Designing a nanobody against a Micromonospora flavin reductase

The target is a flavin reductase from Micromonospora, or possibly one domain of it. The site combines loops carrying charged and nonpolar side chains with a neighbouring, partly hydrophobic helical surface.

Target sequence: MPDLAPAGEPVTACGGRLGRPHLPMRPLWRCRACGAEWPCQPARLSLLVEYRDDRVALLVYLATLMNEAGDQLAQLTAQPRVDLTDRFLTWARPR

Starting nanobody: DVQLVESGGGLVQPGGSLRLSCAASGFTFSKHLMGWFRQAPGKEREFIGAITAVGSKAFYAVSEKGRFTISRDNSKNTLYLQMNSLRPEDTAVYYCAADKSVYSSGDGSRYWGQGTLVTVSS

Computed backbone of the complex, before any changes:
Amino acid sequence: MPDLAPAGEPVTACGGRLGRPHLPMRPLWRCRACGAEWPCQPARLSLLVEYRDDRVALLVYLATLMNEAGDQLAQLTAQPRVDLTDRFLTWARPR
Amino acid sequence: DVQLVESGGGLVQPGGSLRLSCAASGFTFSKHLMGWFRQAPGKEREFIGAITAVGSKAFYAVSEKGRFTISRDNSKNTLYLQMNSLRPEDTAVYYCAADKSVYSSGDGSRYWGQGTLVTVSS
């Protein structure tokens, strides 16, 4: 049978685990695992641990996702982009 | 005044089916993203799924495992949730929601209905 996935789509390594990872459901940006708005609390904690030695890299990554989410949510709702800074960035900034 | 009124809840046996309705008024229904949530006793409100304004695409939380179908009839300003293969764990108050309430949490907006109770029990 031919590959059912489109060419170029990333292949995740999360198969075979007991729980589902806390990843965004595009284009709605709710968490696939818990249904909360993404980044959900578990996703935030995982990101803070993963990037504990490089907060700048985390903020760059989150800003990229914020821009993607802003475009996708505006498209999905046919409404102007909303400010997502508190949702994506504020919790990750140093004190 | 924006109003969302859920109906169609009730007592159903495990394995049964139920169709919930959400009647909308006070806004142009056909221009808005709509969604379903539920809240079981002692638990936080859980996202079930959402449907685009024109009804062209629906999104579902993975936890419902394909048992639920969201649809809408824009000519009747009504959102629907078809629930099949119901389990006791589906016992909850079911809510419909509009726009920002569907993609964001913690907003004080008025995009929630009052809920309809579904009880799945023998």

Every structure and outcome here is computed, and nothing has been measured. Residues are numbered sequentially along each chain, not by an antibody convention.

At the start, the binder's third variable loop, CDR3, hydrogen bonds to target Arg30, Glu37 and Arg87. Binder Leu33 in CDR1 and Phe59 in CDR2 cover a patch formed by target Pro27, Leu28 and Leu76, while framework Phe37, Phe47 and Val62 rest against the target's loops. Each step edits the working design, meaning the best binder so far.

Step 1. Serine 101 changes to aspartate and valine 102 to tyrosine. Both original CDR3 residues make backbone hydrogen bonds to target Arg30. The pair is predicted to be harmful and is dropped. No reliable pose emerges, but added charge or bulk may displace this stretch of backbone.

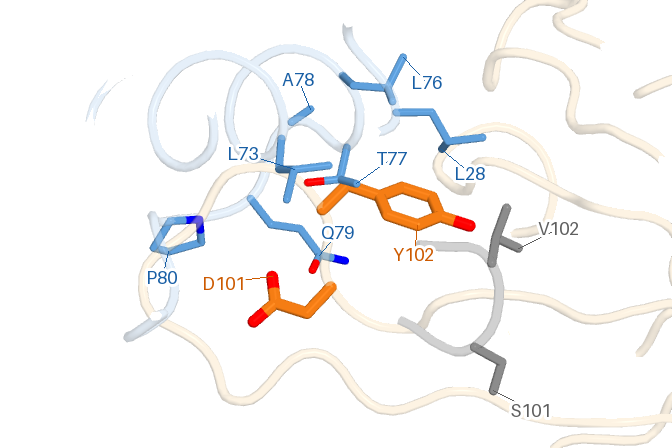
Serine 101 to aspartate and valine 102 to tyrosine, with old side chains gray, new ones orange and target residues, including Leu73, Leu76 and Thr77, blue. Each close-up shows one of several predicted models, with close polar atoms joined by dashes; a bond that most other predictions lack is treated as absent in the text.

Step 2. The edits are serine 104 to arginine and serine 105 to lysine, in CDR3. Both serines hydrogen bond to target Glu37. The predicted effect is harmful, so the serines stay. The variant cannot be placed with confidence; although positive charges might seem to suit a glutamate, these long side chains may not fit.

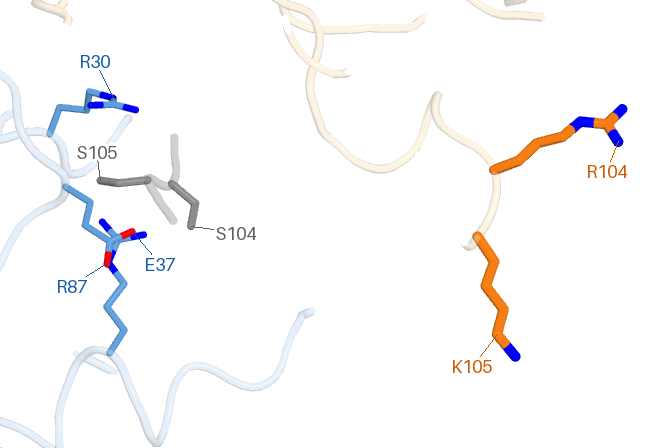
Serine 104 to arginine and serine 105 to lysine, beside target Arg30, Glu37 and Arg87.

Step 3. Leucine 33 changes to isoleucine and aspartate 99 to serine. The leucine lies against target Leu28 and Leu76, while the CDR3 aspartate has no steady partner. This combination is predicted to be harmful and is discarded. Its pose is uncertain, though branching nearer the backbone could spoil the leucine's fit.

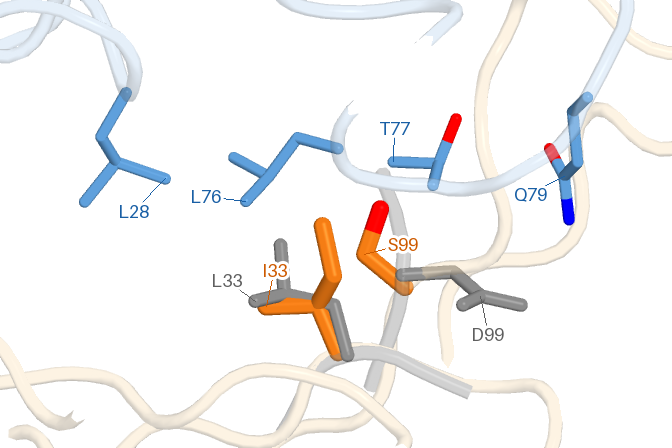
Leucine 33 to isoleucine and aspartate 99 to serine, with target Leu28 and Leu76.

Step 4. The edit is lysine 31 to glutamate, at a CDR1 position that grazes target Thr77. Reversing the charge is predicted to be harmful, and lysine remains. There is no dependable pose, and so faint an original contact does not explain the loss.

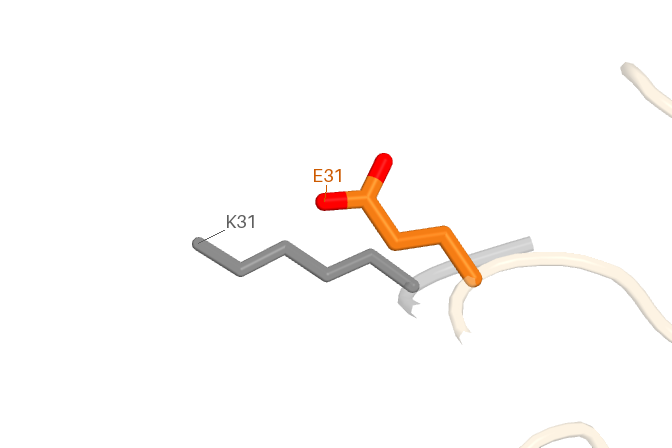
Lysine 31 to glutamate, with no target residue close enough to draw.

Step 5. Histidine 32 changes to phenylalanine and tyrosine 103 to arginine. The CDR1 histidine brushes target Gln79; the CDR3 tyrosine rests on target Leu73 and Thr77 and makes a backbone hydrogen bond to Arg87. Predicted to be harmful, the pair is set aside. The binder has no clear placement, perhaps because a charged side chain suits the surface around target Leu73 less than a ring does.

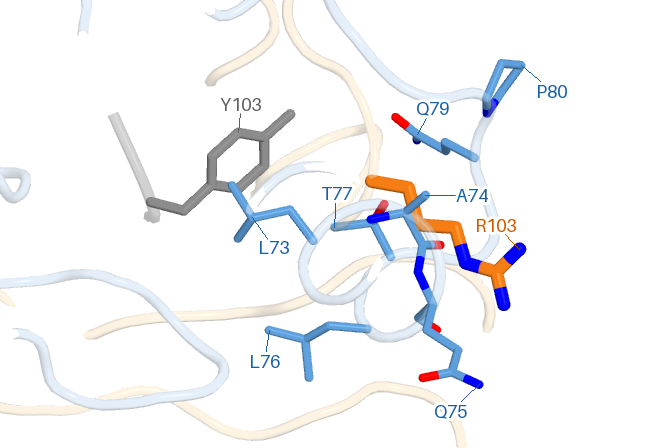
Tyrosine 103 to arginine, near target Leu73, Ala74 and Thr77.

Step 6. The edit is aspartate 99 to tyrosine, replacing a residue with no steady target contact. It is predicted to be helpful and enters the working design. The new ring lies against target Arg30, and the tyrosine hydrogen bonds to the backbone of target Gly35, probably bridging a gap that aspartate cannot. Binder Phe47 gains packing with target Arg32 and a backbone hydrogen bond with Ala33, and binder Ala61 also bonds to that arginine. Binder Tyr103 loses contact with target Thr77.

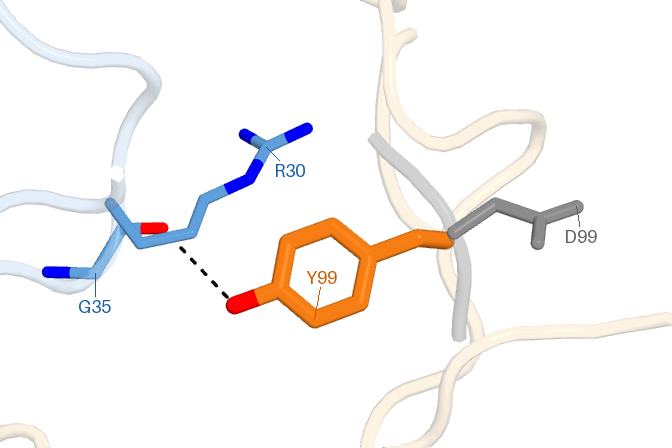
Aspartate 99 to tyrosine, beside target Arg30 and Gly35.

Step 7. In CDR2, lysine 57 changes to arginine. The lysine has no consistent partner. The exchange is predicted to be harmless but no real gain, so it is not kept. Arginine only skims target Leu76, suggesting that this position lies at the interface's edge.

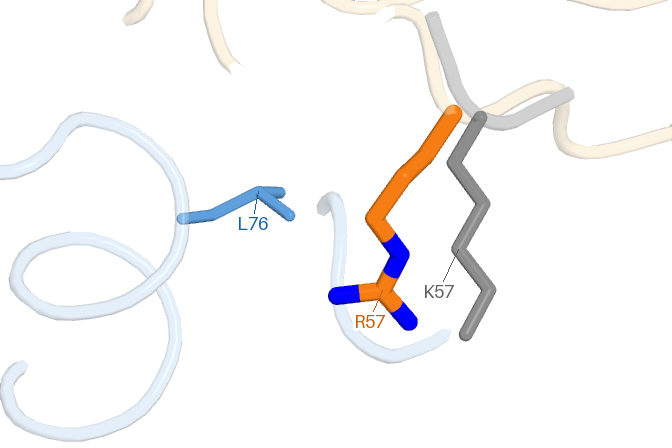
Lysine 57 to arginine, near target Leu76.

Step 8. The edits are leucine 33 to lysine and aspartate 107 to isoleucine. The leucine contacts target Leu28, while the CDR3 aspartate holds no steady contact. Together they are predicted to be very harmful and are rejected. No convincing complex results; putting a charge against a nonpolar patch is a plausible cause.

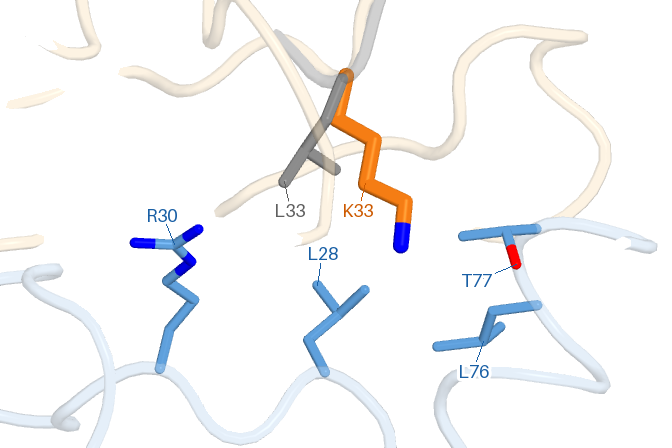
Leucine 33 to lysine, with target Leu28, Arg30 and Leu76.

Step 9. Serine 105 changes to lysine and arginine 110 to tyrosine, both in CDR3. The serine sits against target Glu37, and the arginine hydrogen bonds to the backbone of target Cys34. The predicted effect is severely harmful, and neither is kept. With the pose unresolved, either crowding by lysine or loss of the arginine's bond could be responsible.

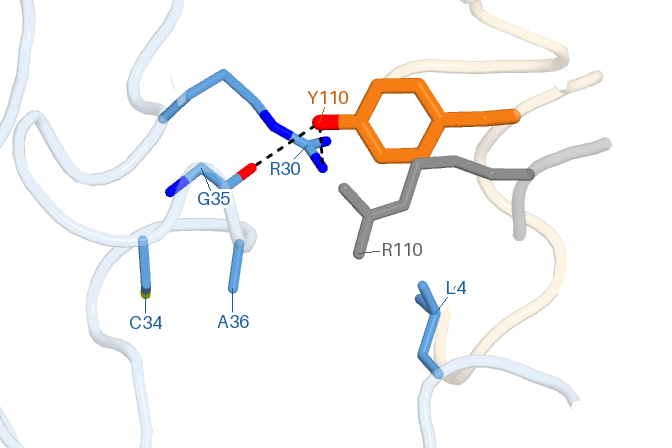
Arginine 110 to tyrosine, near target Cys34, Gly35 and Ala36.

Step 10. This step changes tyrosine 99 to aspartate and arginine 110 to isoleucine. The tyrosine engages target Arg30 and Gly35, and the arginine reaches target Cys34. The pair is predicted to be very harmful and is dropped. No trustworthy pose remains, probably because neither replacement can reproduce those bonds to the target's backbone.

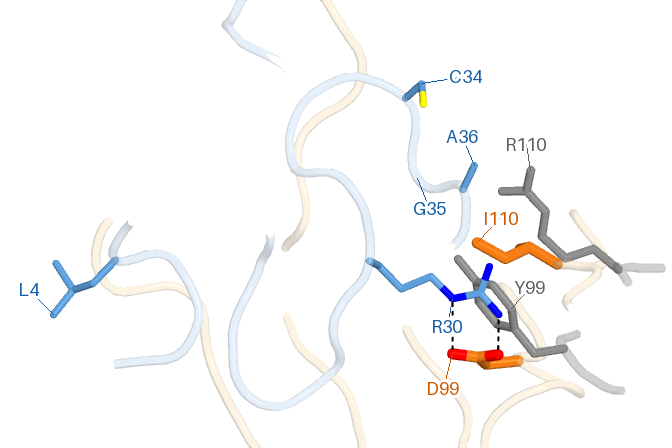
Tyrosine 99 to aspartate and arginine 110 to isoleucine, with target Arg30, Cys34 and Gly35.

Step 11. The edit is serine 101 to arginine, where the serine makes a backbone hydrogen bond to target Arg30. It is predicted to be strongly harmful, so serine stays. The binder's placement becomes uncertain. Even a backbone contact can depend on the side chain, and arginine may be too large here.

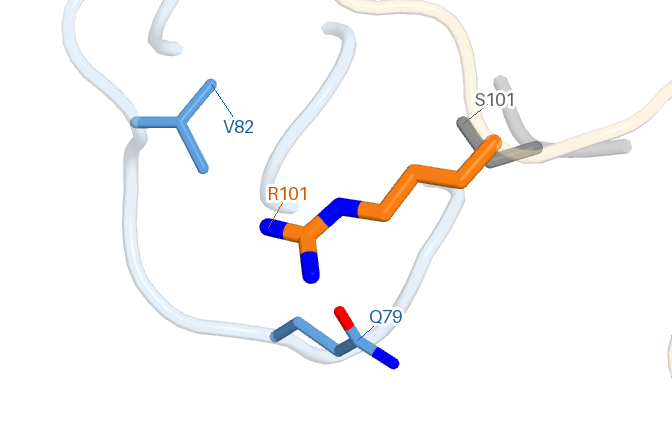
Serine 101 to arginine, near target Gln79 and Val82.

Step 12. Tyrosine 99 changes to alanine and serine 104 to arginine. The tyrosine contacts target Arg30 and Gly35, and the serine now makes a backbone hydrogen bond to that same arginine. Predicted to be very harmful, the edits are discarded. No reliable pose shows why, but removing the ring or crowding the loop could unsettle the fit around target Arg30.

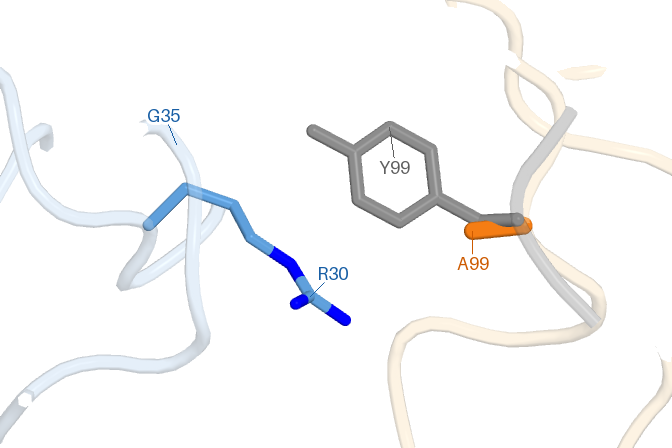
Tyrosine 99 to alanine, beside target Arg30 and Gly35.

Step 13. The edits are serine 109 to isoleucine and arginine 110 to isoleucine. Of these CDR3 residues, only the arginine has a steady partner, the backbone of target Cys34. The result is predicted to be severely harmful, leaving the working design unchanged. The complex is poorly defined; isoleucine's inability to donate a side-chain hydrogen bond may contribute.

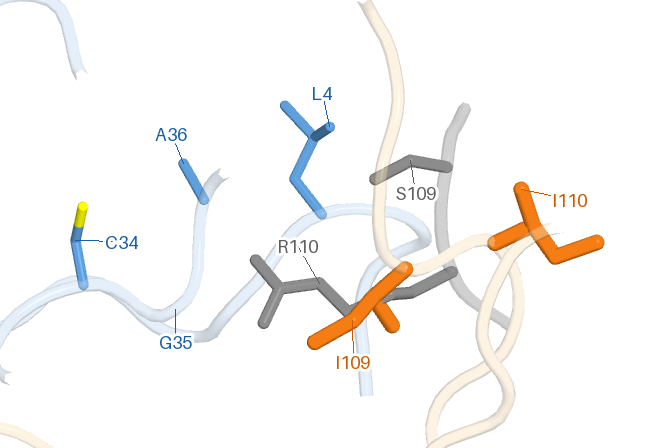
Serine 109 and arginine 110 each to isoleucine, near target Cys34, Gly35 and Ala36.

Step 14. Aspartate 107, which has no lasting target contact, changes to glycine. The edit is predicted to be harmless, leaving the design about level, and is not carried forward. Glycine also lacks a steady partner. Binder Tyr103 gains hydrogen bonds to the backbone of target Leu73 and Ala74, while binder Ser104 and Ser105 lose their respective contacts with target Arg30 and Glu37. These shifts may cancel.

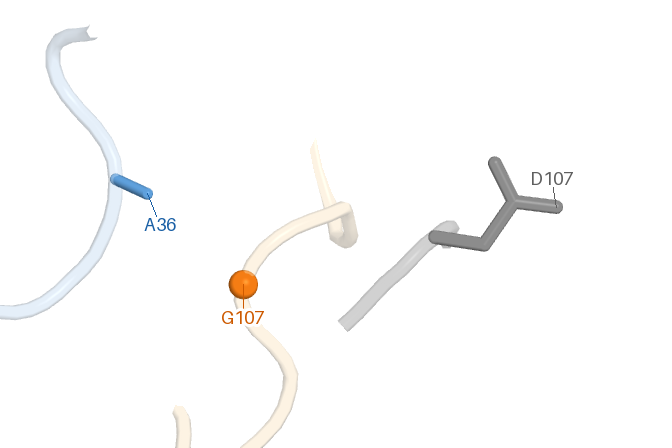
Aspartate 107 to glycine, near target Ala36.

Step 15. Tyrosine 103 changes to histidine and serine 105 to threonine. The tyrosine now lies against target Leu73, Val82 and Leu84, and the serine against target Glu37. The pair is predicted to be very helpful, and both join the working design. Histidine keeps the contacts with Leu73 and Val82, threonine keeps Glu37, and binder Gly106 gains a backbone hydrogen bond to that glutamate. Threonine's branch may steady the loop, although neither edit is tested alone.

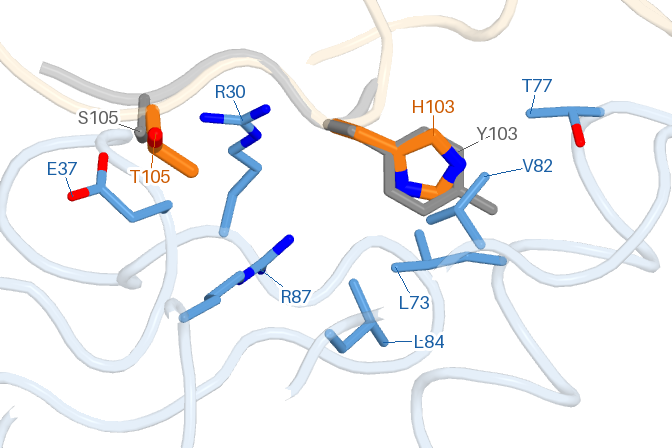
Tyrosine 103 to histidine and serine 105 to threonine, with target Glu37, Leu73, Val82 and Leu84.

Step 16. The edits are histidine 103 to tyrosine and glycine 108 to aspartate. The histidine touches target Leu73 and Val82; the CDR3 glycine has no steady partner. This combination is predicted to be helpful and is adopted. Tyrosine reaches target Leu84 again, while aspartate makes no lasting contact. Binder Ser101 regains its backbone bond to target Arg30, and binder Phe59 loses target Leu76. The larger ring may cover the hydrophobic patch better, or aspartate may restrain the loop.

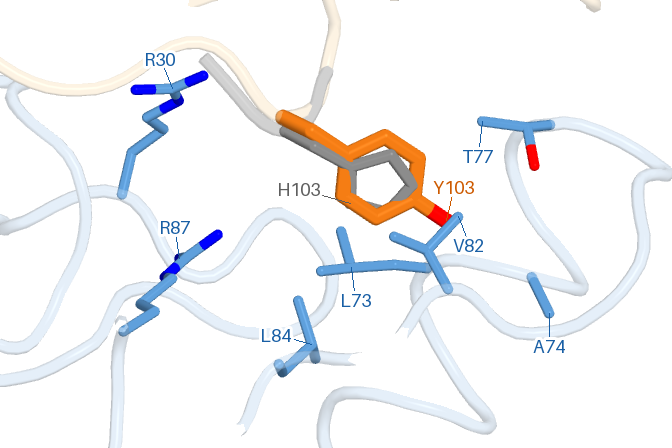
Histidine 103 to tyrosine, beside target Leu73, Val82 and Leu84.

Step 17. Tyrosine 103 changes to tryptophan and serine 104 to glutamate. The tyrosine covers target Leu73, Val82 and Leu84, and the serine has its backbone bond to target Arg30. The predicted effect is very harmful, so both originals stay. No clear pose is found. Tryptophan may overfill the patch, or glutamate may be repelled by target Glu37.

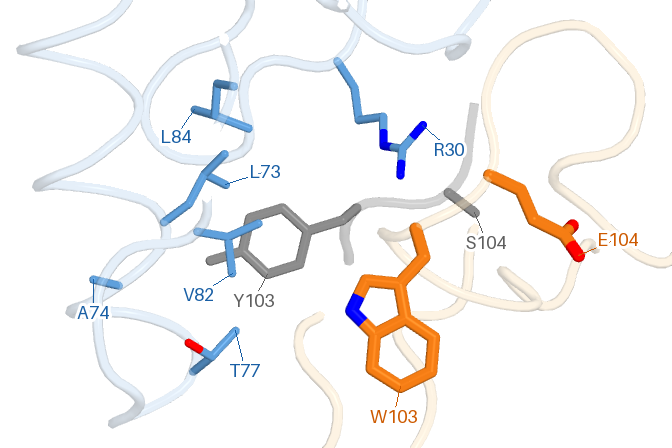
Tyrosine 103 to tryptophan and serine 104 to glutamate, with target Arg30, Leu73, Val82 and Leu84.

Step 18. This step changes phenylalanine 59 to leucine and serine 104 to glutamate. The phenylalanine rests on target Met25, Pro27 and Leu28, and the serine bonds to target Arg30. Predicted to be strongly harmful, the pair is rejected. The pose is again uncertain. Leucine may cover too little surface, but the glutamate shared with step 17 could explain both results.

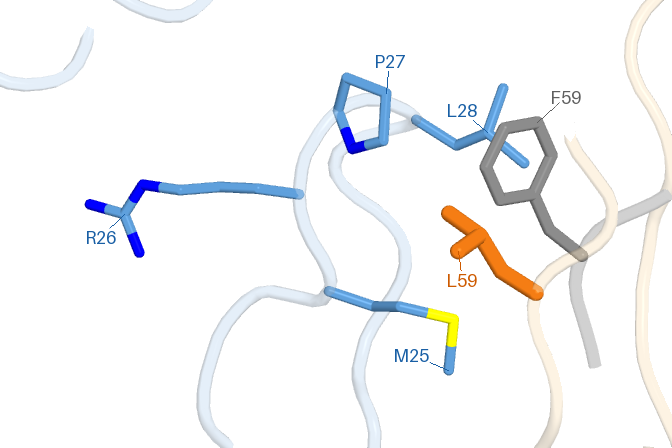
Phenylalanine 59 to leucine, beside target Met25, Pro27 and Leu28.

Step 19. The edits are tyrosine 99 to aspartate and serine 104 to alanine. Both originals contact target Arg30, and the tyrosine also bonds to target Gly35. The combination is predicted to be very harmful and is dropped. It yields no dependable pose. Step 6 points to the lost tyrosine as a likely cause, leaving alanine's own effect unknown.

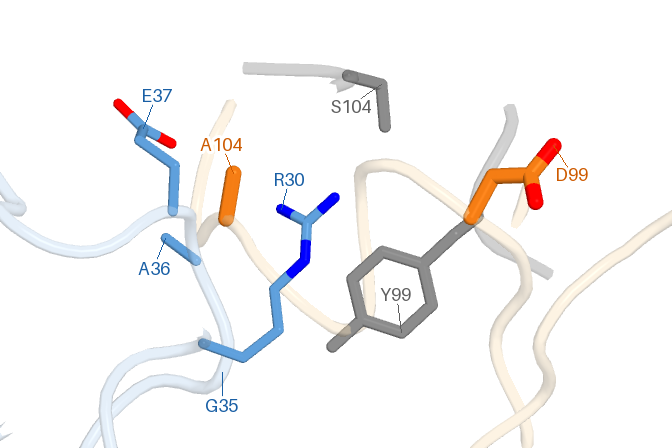
Tyrosine 99 to aspartate and serine 104 to alanine, with target Arg30, Gly35 and Glu37.

The best design comes from step 16 and is predicted to be far better than the start. It carries aspartate 99 to tyrosine, serine 105 to threonine and glycine 108 to aspartate.

Final sequence: DVQLVESGGGLVQPGGSLRLSCAASGFTFSKHLMGWFRQAPGKEREFIGAITAVGSKAFYAVSEKGRFTISRDNSKNTLYLQMNSLRPEDTAVYYCAAYKSVYSTGDDSRYWGQGTLVTVSS

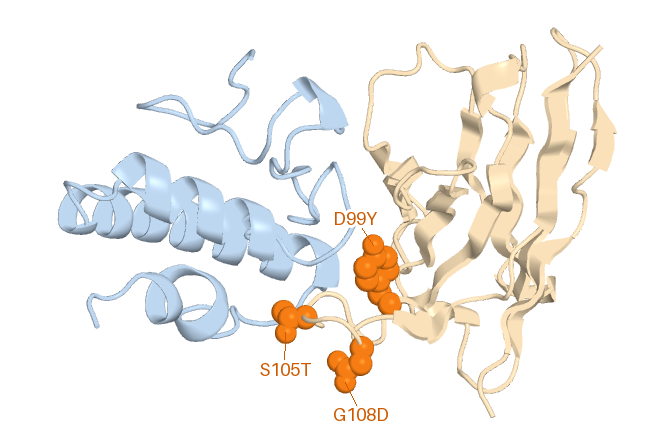
The final complex, with the target pale blue, the binder pale orange and side chains that differ from the start as orange spheres.

The predictions favor a binder whose CDR3 fits closely around the target loop from Arg30 to Glu37. Tyrosine at binder position 99 has the clearest support, offering a ring to target Arg30 and a hydrogen bond to Gly35. Binder Ser101, Val102 and Ser104 supply backbone bonds to that arginine, Thr105 and Gly106 meet target Glu37, and binder Arg110 reaches the backbone of target Cys34. The evidence for Thr105, Asp108 and Arg110 comes only from paired edits.

Around this core, the modelled interface favors rings and nonpolar side chains: binder Tyr103 on target Leu73, Val82 and Leu84, binder Leu33 and Phe59 around target Leu28, and framework Phe47 against target Met25 and the loop from Arg32 to Gly35. Binder positions 57 and 107 tolerate the single edits tried. The predictions disfavor glutamate at 31 and arginine at 101. Less directly, they also argue against long charged side chains at 104 and 105, charges at 33 or 103, and giving up Tyr99 or Arg110.